# A nanobody against an AIG2-like protein from Thermoproteaceae

The nanobody covers a surface of the target, an AIG2-like family protein from Thermoproteaceae, that is built mostly from β-strands and bordered by loops and a little helix. Every structure and outcome here is predicted, and none rests on a binding measurement.

Target sequence: MYGLSYFYWFIYGTNLDLPAVLGKLVGLGYEIGRATYRGGLVHLEPLPDGSAAKRVYEDGVVQIFADLNKGALGVYAESYNLVNRGVADLSRALAELSAPEPPRAELHISFGFSGNDCRSEKLVLAGEDFVKTGLVLVSGKPQGGEGIYILITPAGDGRYITYIVIGGGWQYTISRLKRAGDLINSLLALFNCK

Starting nanobody: QVQLQESGGGLVQAGGSLRLSCAASGRGFFNLTMGWFRQAPGKEREFVAAIIPYGLDTKYVDSVKGRFTISRDNSKNTVYLEMNSLKPEDTAVYYCGARKGPSLSYLEPKYMAYWGQGTQVTVSS

Folding the sequences together gives this model.
């Protein structure tokens, strides 16, 4: 497994007091961009990597991105432990501002892997030869509701790329972050054929 | 960490077509939102098109919709811009830009973490 990333979004859908949030994150050891009010609107000058805030840990980096149009803050990290730490840090900053729990959260997980699809087969459609491989899985109502969308596509030479989107209320999404390893391992097992 | 290299620019007559390529080196290409940007003489670099990881969704600036197509090939670590019905106002240096994460909501140049060297596209009338 390679290129693992987690992106966990706190989605408020309304204007964020980004300068205040960044002020709290500085207190938690984050390097921050510059956010100011101009004419009642937030203006962000991000860090060179495009993030609004960044913290370096011993085992990697946590980045926090702002999507001002959606009133959202996203925690990005390349490991499970780091994304959980970033989610905890951002939650603490928001709690210190007396911000409510976000009405929605989204978790995006992606990774590449090498494997053999146990269900792969050849098809002939309209005289063309196809190989049936990869999968799409849907649980619940991923569009506008609470659900999971999984896309696994071939990338050549027995490689696959996985994309997982989990969305819903805070409790739905955070509980699935906690169990993300089990889901990932279950998916990898579907591609562990001789 | 990620290095980007554009190719495929050149001179073309109005109404013509070109295909730009951006080859990425390094691991994790599939984790990147890939974008094309352009800079005309005396102007700021501007967003043209973007594609999120896995090619699930795309975005275009209005002036190129229906004429330009962004795509990606994860097996070759490459993103493409197919440019059709080219106009003289499309003349610019075209840049490949990238950042981590699958969002199409913040695509201004200042949000990109990686840049290519650029390739010139010139559309003659």
């Amino acid at each position: 497994m390679y290129g693992l990333s987690y992106f966990y979004w706190f989605i408020y859908g309304t204007n964020l007091d980004l300068p205040a949030v960044l002020g709290k994150l500085v207190g938690l050891g984050y390097e921050i961009g510059r956010a100011t009010y101009r004419g009642g609107l937030v203006h962000l000058e991000p860090l060179p990597d495009g993030s609004a805030a960044k913290r370096v840990y011993e085992d990697g980096v946590v980045q926090i991105f702002a999507d001002l149009n959606k009133g959202a803050l996203g925690v990005y990290a390349e490991s499970y432990n780091l994304v959980n730490r970033g989610v905890a840090d951002l939650s603490r900053a928001l709690a210190e501002l007396s911000a409510p729990e976000p009405p929605r959260a989204e978790l995006h997980i992606s990774f590449g892997f090498s494997g053999n699809d146990c269900r792969s087969e050849k098809l002939v459609l309209a005289g063309e030869d196809f190989v049936k491989t990869g999968l799409v899985l849907v649980s619940g109502k991923p569009q506008g509701g609470e659900g999971i969308y999984i896309l696994i596509t071939p990338a050549g030479d027995g490689r696959y790329i996985t994309y997982i989107v989990i969305g819903g209320g805070w409790q739905y999404t955070i509980s699935r972050l906690k169990r993300a390893g089990d889901l990932i391992n279950s998916l990898l097992a579907l591609f562990n054929c001789k | 960490q990620v290095q980007l290299q554009e190719s495929g620019g050149g001179l073309v007559q109005a109404g013509g077509s070109l295909r730009l390529s951006c080859a990425a080196s390094g691991r994790g290409f599939f984790n990147l939102t890939m974008g094309w940007f352009r800079q005309a003489p005396g102007k700021e670099r501007e967003f043209v098109a973007a594609i999120i990881p896995y090619g699930l969704d795309t975005k275009y600036v209005d002036s190129v919709k229906g004429r330009f197509t962004i795509s990606r090939d994860n097996s070759k670590n490459t993103v493409y811009l197919e440019m059709n019905s080219l106009k003289p106002e499309d003349t610019a240096v075209y840049y490949c830009g990238a950042r981590k994460g699958p969002s199409l909501s913040y695509l201004e140049p200042k949000y990109m973490a990686y840049w290519g060297q650029g390739t010139q596209v010139t559309v003659s009338s």

Numbering is sequential along each chain and follows no antibody scheme. Mutations are always in the nanobody, and each design is made from, and compared with, the parent, meaning the best design so far.

## CDR3 and its partners in CDR1 and CDR2

What does P102L/S105T/A113I do to CDR3? Predicted affinity is much lower, and no reliable pose emerges. In the parent, P102 rests on target F7 and H108, S105 hydrogen-bonds to target D67, and A113 lies against target D49. All three replacements are bulkier, so crowding is one possible cause.

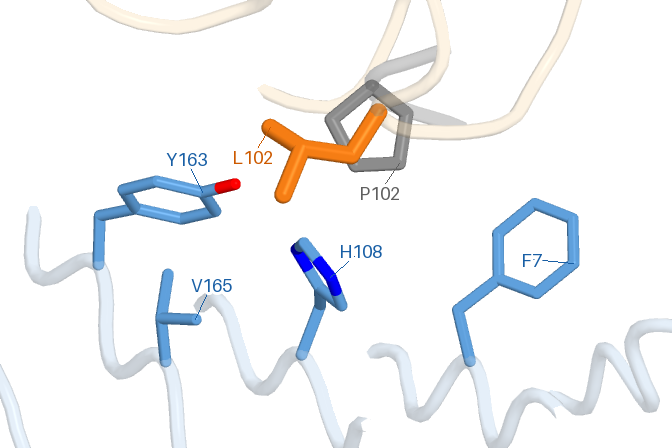
P102L, laid onto the parent's pose, with the old side chain gray, the new one orange and target F7, H108, Y163 and V165 blue. Dashes in these pictures mark polar contacts in a single prediction; the text counts only contacts that most of the models share.

How does S105T/Y106K/Y111W fare? It falls far behind in the prediction, with its placement uncertain. Y106 only grazes target A66 and D67 in the parent, while Y111 packs against target P46. Threonine keeps the hydroxyl of S105, but that does not ensure the same fit.

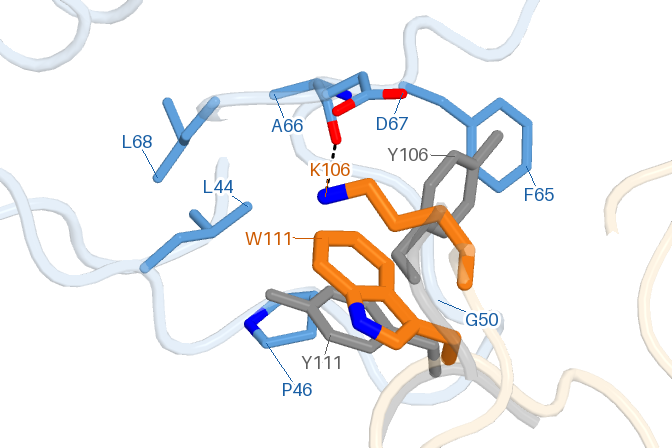
Y111W and Y106K with target L44, P46, A66 and D67.

What if CDR1 changes too, in F30A/N31S/S105R/Y106W? Predicted affinity decreases sharply, and the pose is unresolved. The parent's F30 nestles among target Y2, G3, S110, F111 and I161, and N31 hydrogen-bonds to target S5, S110 and the G3 backbone. Shorter side chains plausibly fall short of these partners.

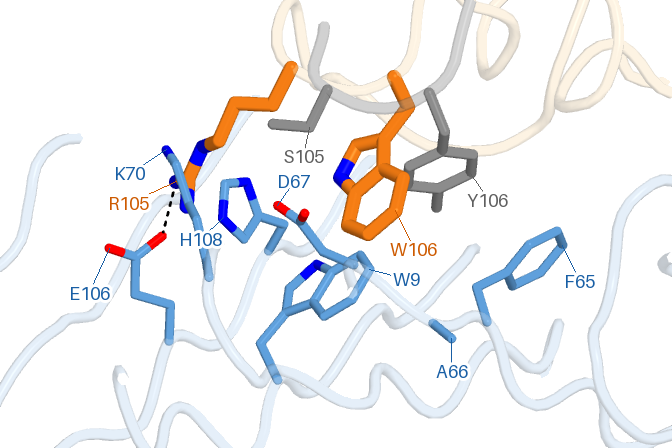
Y106W and S105R with target W9, F65, D67 and K70.

And G101D/P102L/Y106L? This design underperforms in silico and has no dependable pose. G101 lies near target F7, an aromatic setting that may suit a charge poorly, and the ring of P102, which stiffens the loop, is again removed.

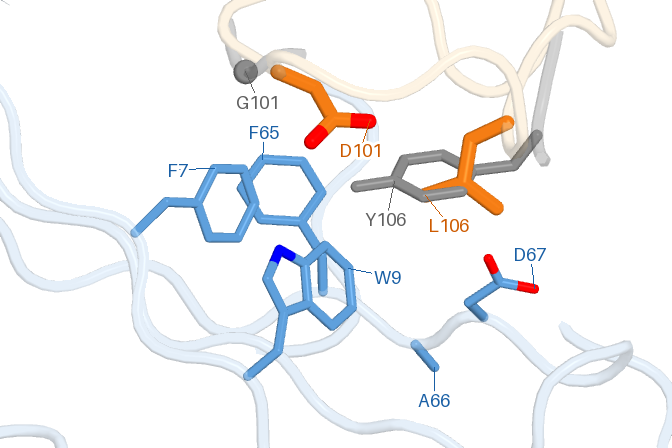
Y106L and G101D with target F7, W9, F65 and D67.

Where does R27Y/F30S/Y54F lead? To far lower predicted affinity and no settled placement. In the parent, R27 leans on target Y2 and Y54 on target Y163. Losing the well-packed F30 ring is a reasonable suspect, though nothing isolates it.

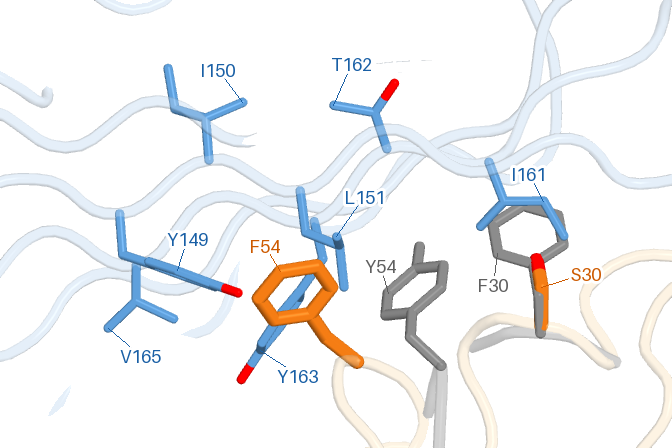
Y54F and F30S, laid onto the parent's pose, with target L151, I161 and Y163.

What about L56R/S105A/Y106F? It comes out behind in the prediction, without a trustworthy pose. L56 has no steady partner to lose, whereas alanine at 105 cannot reproduce the side-chain hydrogen bond to target D67.

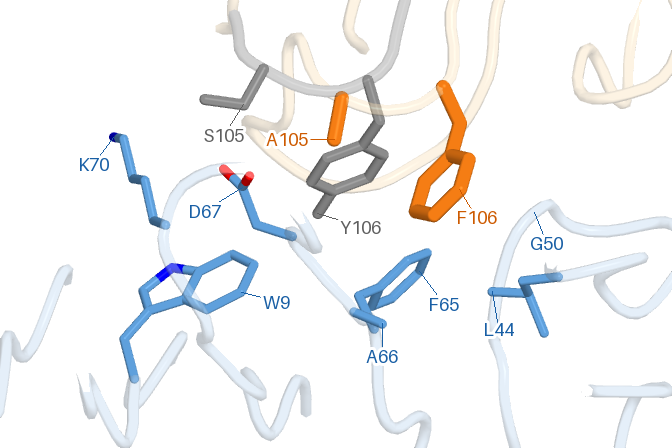
Y106F and S105A with target W9, F65, A66 and D67.

How does G101P/Y106N/K110A compare? Predicted affinity is about the same, so the parent stays. P101 packs against target F7 and F65, and N106 hydrogen-bonds to the backbone of target A66, but A110 keeps little of the lysine's contact with target P46. Gains and losses may cancel.

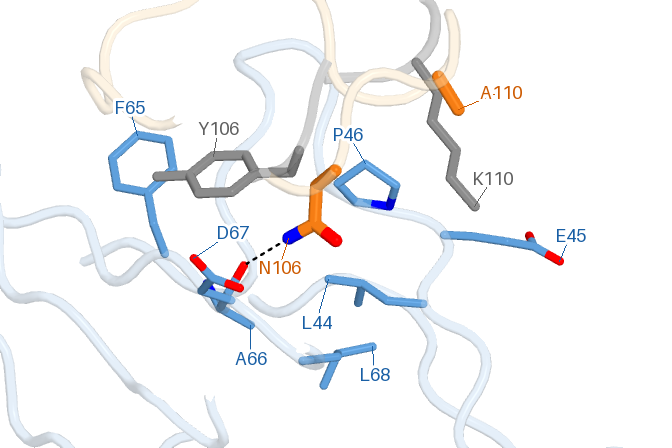
Y106N and K110A with target P46, A66 and D67.

## CDR1, CDR2 and the far end of CDR3

What happens with N31T/K110A/Y111F? Predicted affinity drops steeply, and the complex cannot be placed with confidence. Both residues resting on target P46 change, as does the hydrogen-bonding N31. K110A has just appeared in a neutral design, which turns suspicion toward the other mutations or their combination.

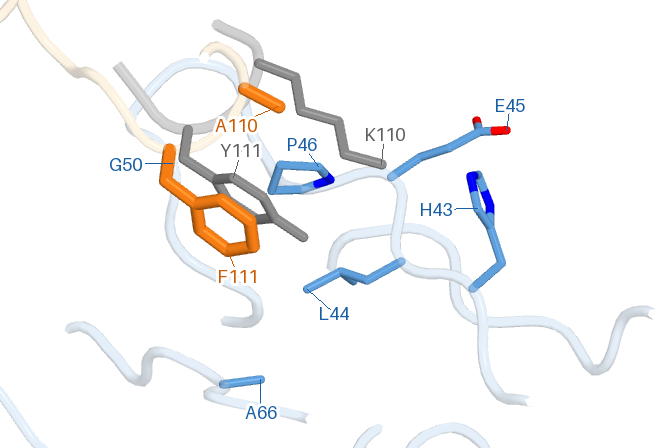
Y111F and K110A with target L44, E45 and P46.

What follows from Y54F/K100R/S103Q/Y106D? The design is roughly level in silico and is not kept. F54 extends its packing from target Y163 to S110, L151, I161 and T162. R100 preserves the contact with target Y76 and the salt bridge to E78, and Q103 lies against target W9. However, D106 brings a negative charge near target D67, and repulsion may offset the added packing.

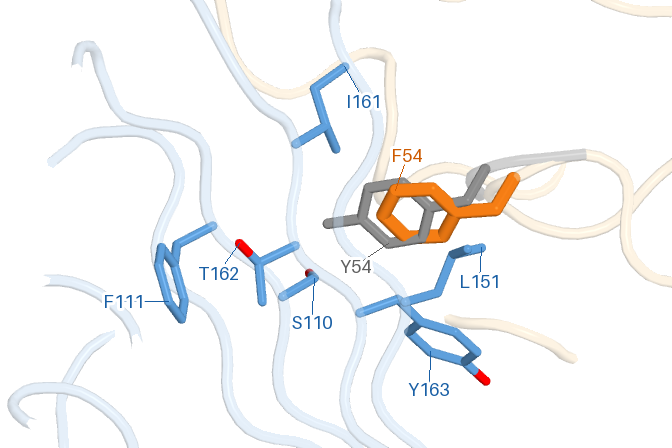
Y54F with target S110, L151, I161 and Y163.

How about F30E/L56Y/K110V? It underperforms badly in silico and yields no credible pose. Glutamate would put a charge where the F30 ring meets target F111 and I161, a likely mismatch, although two other mutations accompany it.

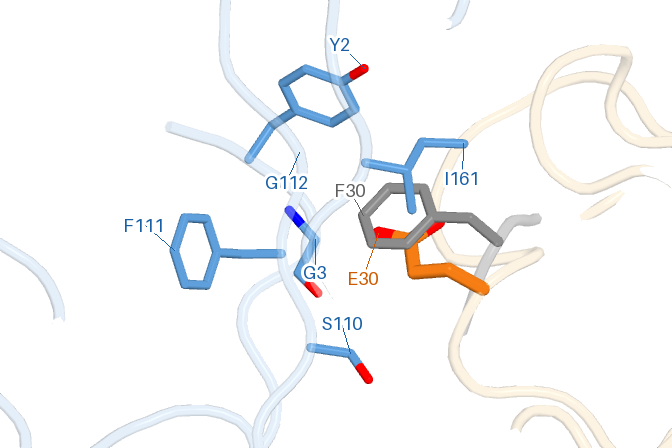
F30E with target Y2, G3, F111 and I161.

What does L56F/Y106N/Y111F bring? Predicted affinity is much higher, and this becomes the parent. F56 brushes target L151, where leucine had no steady contact. N106 again bonds to the target A66 backbone, and F111 packs on target L44 as well as P46, although P102 loses its packing on target F7.

Y106N has already appeared in a neutral design and Y111F in a much poorer one, so context matters. A small amide beside exposed backbone and a nonpolar ring beside leucine make chemical sense, but neither can take sole credit.

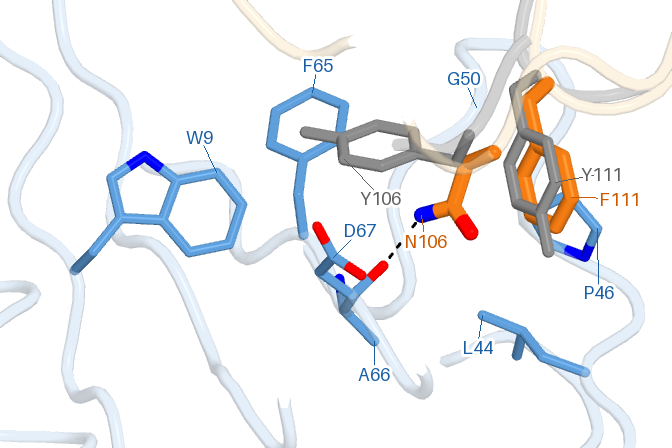
Y111F and Y106N with target L44, P46, A66 and D67.

Next, what of N31L/G101I/K110S/F111L? It lands far behind the new parent in the prediction, with no clear pose. Leucine cannot make the side-chain hydrogen bonds of N31, and serine is probably too short for those that K110 now makes with the target, a bond to the L44 backbone and a salt bridge to E45. The ring at 111 goes too.

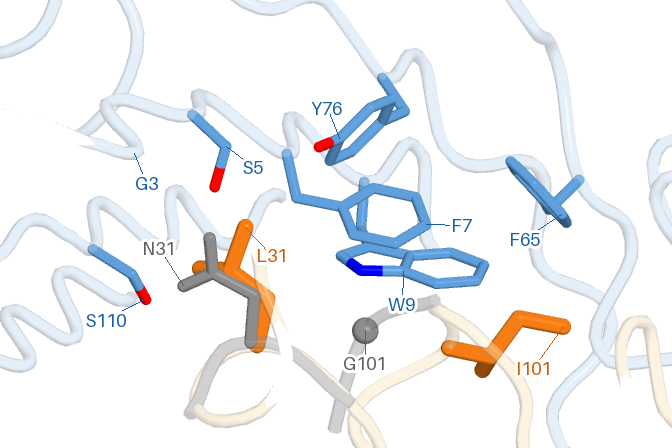
N31L and G101I with target S5, F7, F65 and S110.

What is the effect of R99S/S103W/A113Y? Predicted affinity decreases greatly. Yet W103 packs against target W9, I11, D67 and K70, where serine only skimmed D67. Y113 still meets target D49, and S99 gives up just a faint contact with target F65. These contacts do not explain the loss, and they show that touching more need not help.

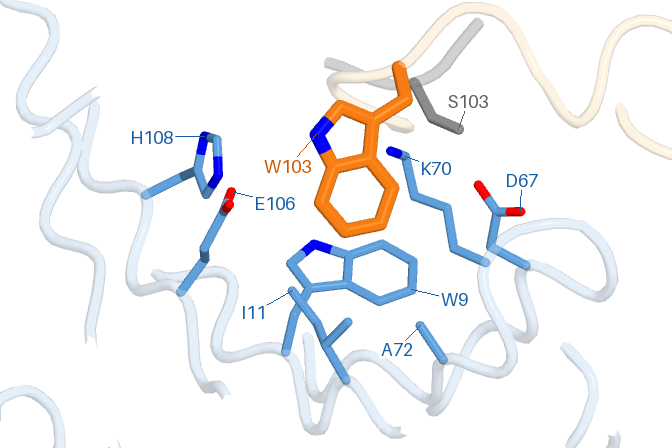
S103W with target W9, I11, D67 and K70.

And N31F/P53L/K100I/N106S? Predicted affinity is lower. F31 spreads over target S5, F7, Y76, H108, S110 and Y163, while L53 stays on target Y163 and I100 packs on target F65 and Y76. But all four positions lose hydrogen bonds: 31 to target G3 and S110, 53 to Y163, 100 to Q63, and 106 to A66. F30 also slips off target S110. The new packing, and new bonds from S103 and S105, apparently fail to compensate.

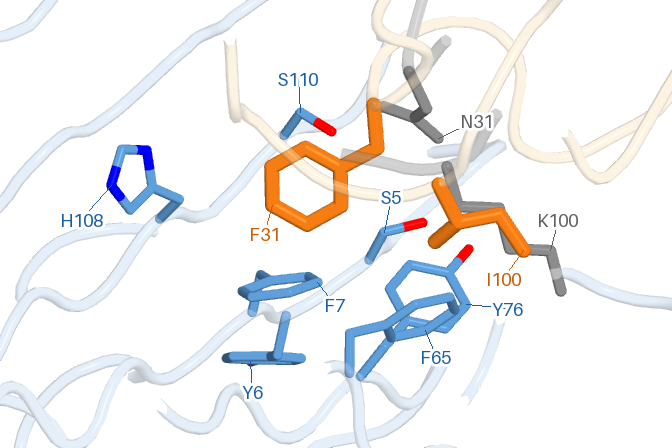
N31F and K100I with target S5, F7, F65 and Y76.

## CDR2 and the flanks of CDR3

What does Y54G/G55L/G101A/K110A do? It outperforms the parent in silico and replaces it. Position 54 gives up a hydrogen bond to target H108 and most of its packing, but L55 reaches target Q143, Y149 and V165, where glycine had no steady contact. F56 settles onto target L151 and Y163. A101 packs on target F7 and F65, and P102 regains target F7.

A110 keeps target P46 while losing the lysine's polar links, and N106 loses its bond to target A66. Better-placed nonpolar groups may outweigh these losses.

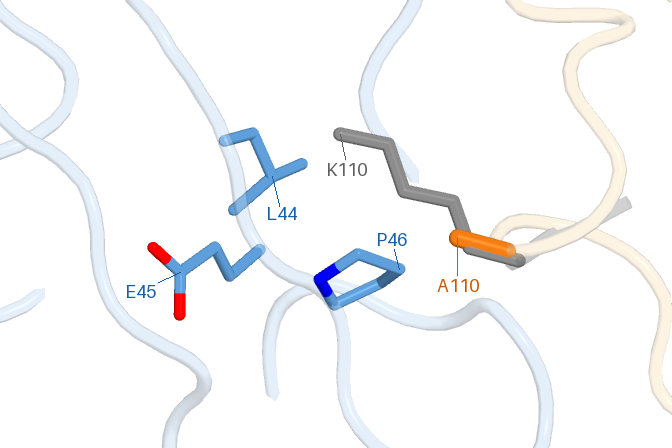
K110A with target L44, E45 and P46.

What comes of I52T/D57E/M112F? Predicted affinity increases, and the design is adopted. E57 hydrogen-bonds to target Q143, which the shorter aspartate only grazed. Position 52 still has no steady partner, and 112 remains at the fringe of target P48. A101 gains target W9, while F30 loses target Y2 and a backbone bond to Y163, and N31 loses its bond to target G3. Glutamate's longer reach is a plausible contributor, but it is not tested alone.

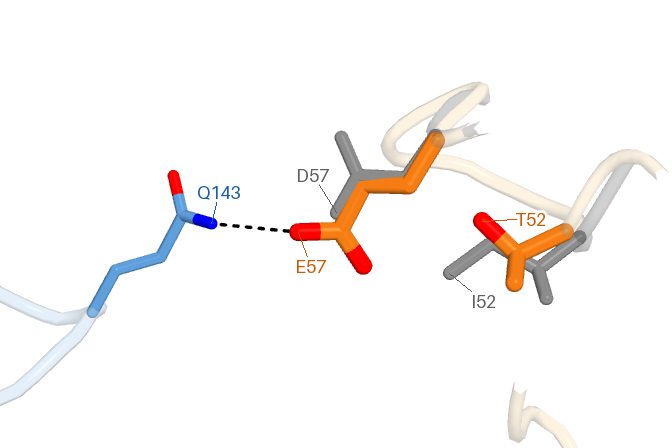
D57E and I52T with target Q143.

## The interface as a whole

That last design is the best overall, with a confidently modelled interface and far higher predicted affinity than the start. It carries I52T/Y54G/G55L/L56F/D57E/G101A/Y106N/K110A/Y111F/M112F.

Final nanobody: QVQLQESGGGLVQAGGSLRLSCAASGRGFFNLTMGWFRQAPGKEREFVAAITPGLFETKYVDSVKGRFTISRDNSKNTVYLEMNSLKPEDTAVYYCGARKAPSLSNLEPAFFAYWGQGTQVTVSS

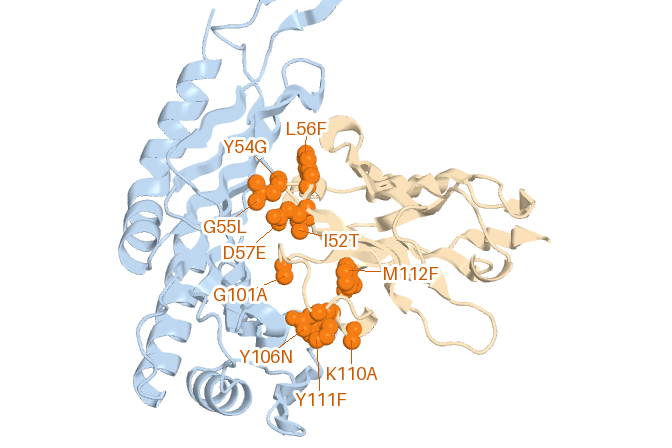
The final complex, with the target pale blue, the nanobody pale orange and side chains that differ from the start as orange spheres.

Since mutations always come in groups, preferences at single positions are inferences. In CDR1, the predictions favor keeping F30 against target F111 and I161, and N31 bonded to target S5. In CDR2, they favor nonpolar side chains at 55 and 56, facing target Y149, V165 and L151, with glutamate at 57 reaching target Q143.

In CDR3, they favor K100 by target Q63 and Y76, and compact A101 and P102 on the aromatic patch of target F7, W9 and F65. Small polar S103, S105 and N106 suit target D67, N69 and the L68 backbone. F111 covers target L44 and P46, and alanine suffices at 110.

The predictions argue against replacing F30, N31, P102 or S105, since every design that does so falls behind. They also caution against tryptophan at 103, an acid beside target D67, and assuming that more contacts mean higher predicted affinity.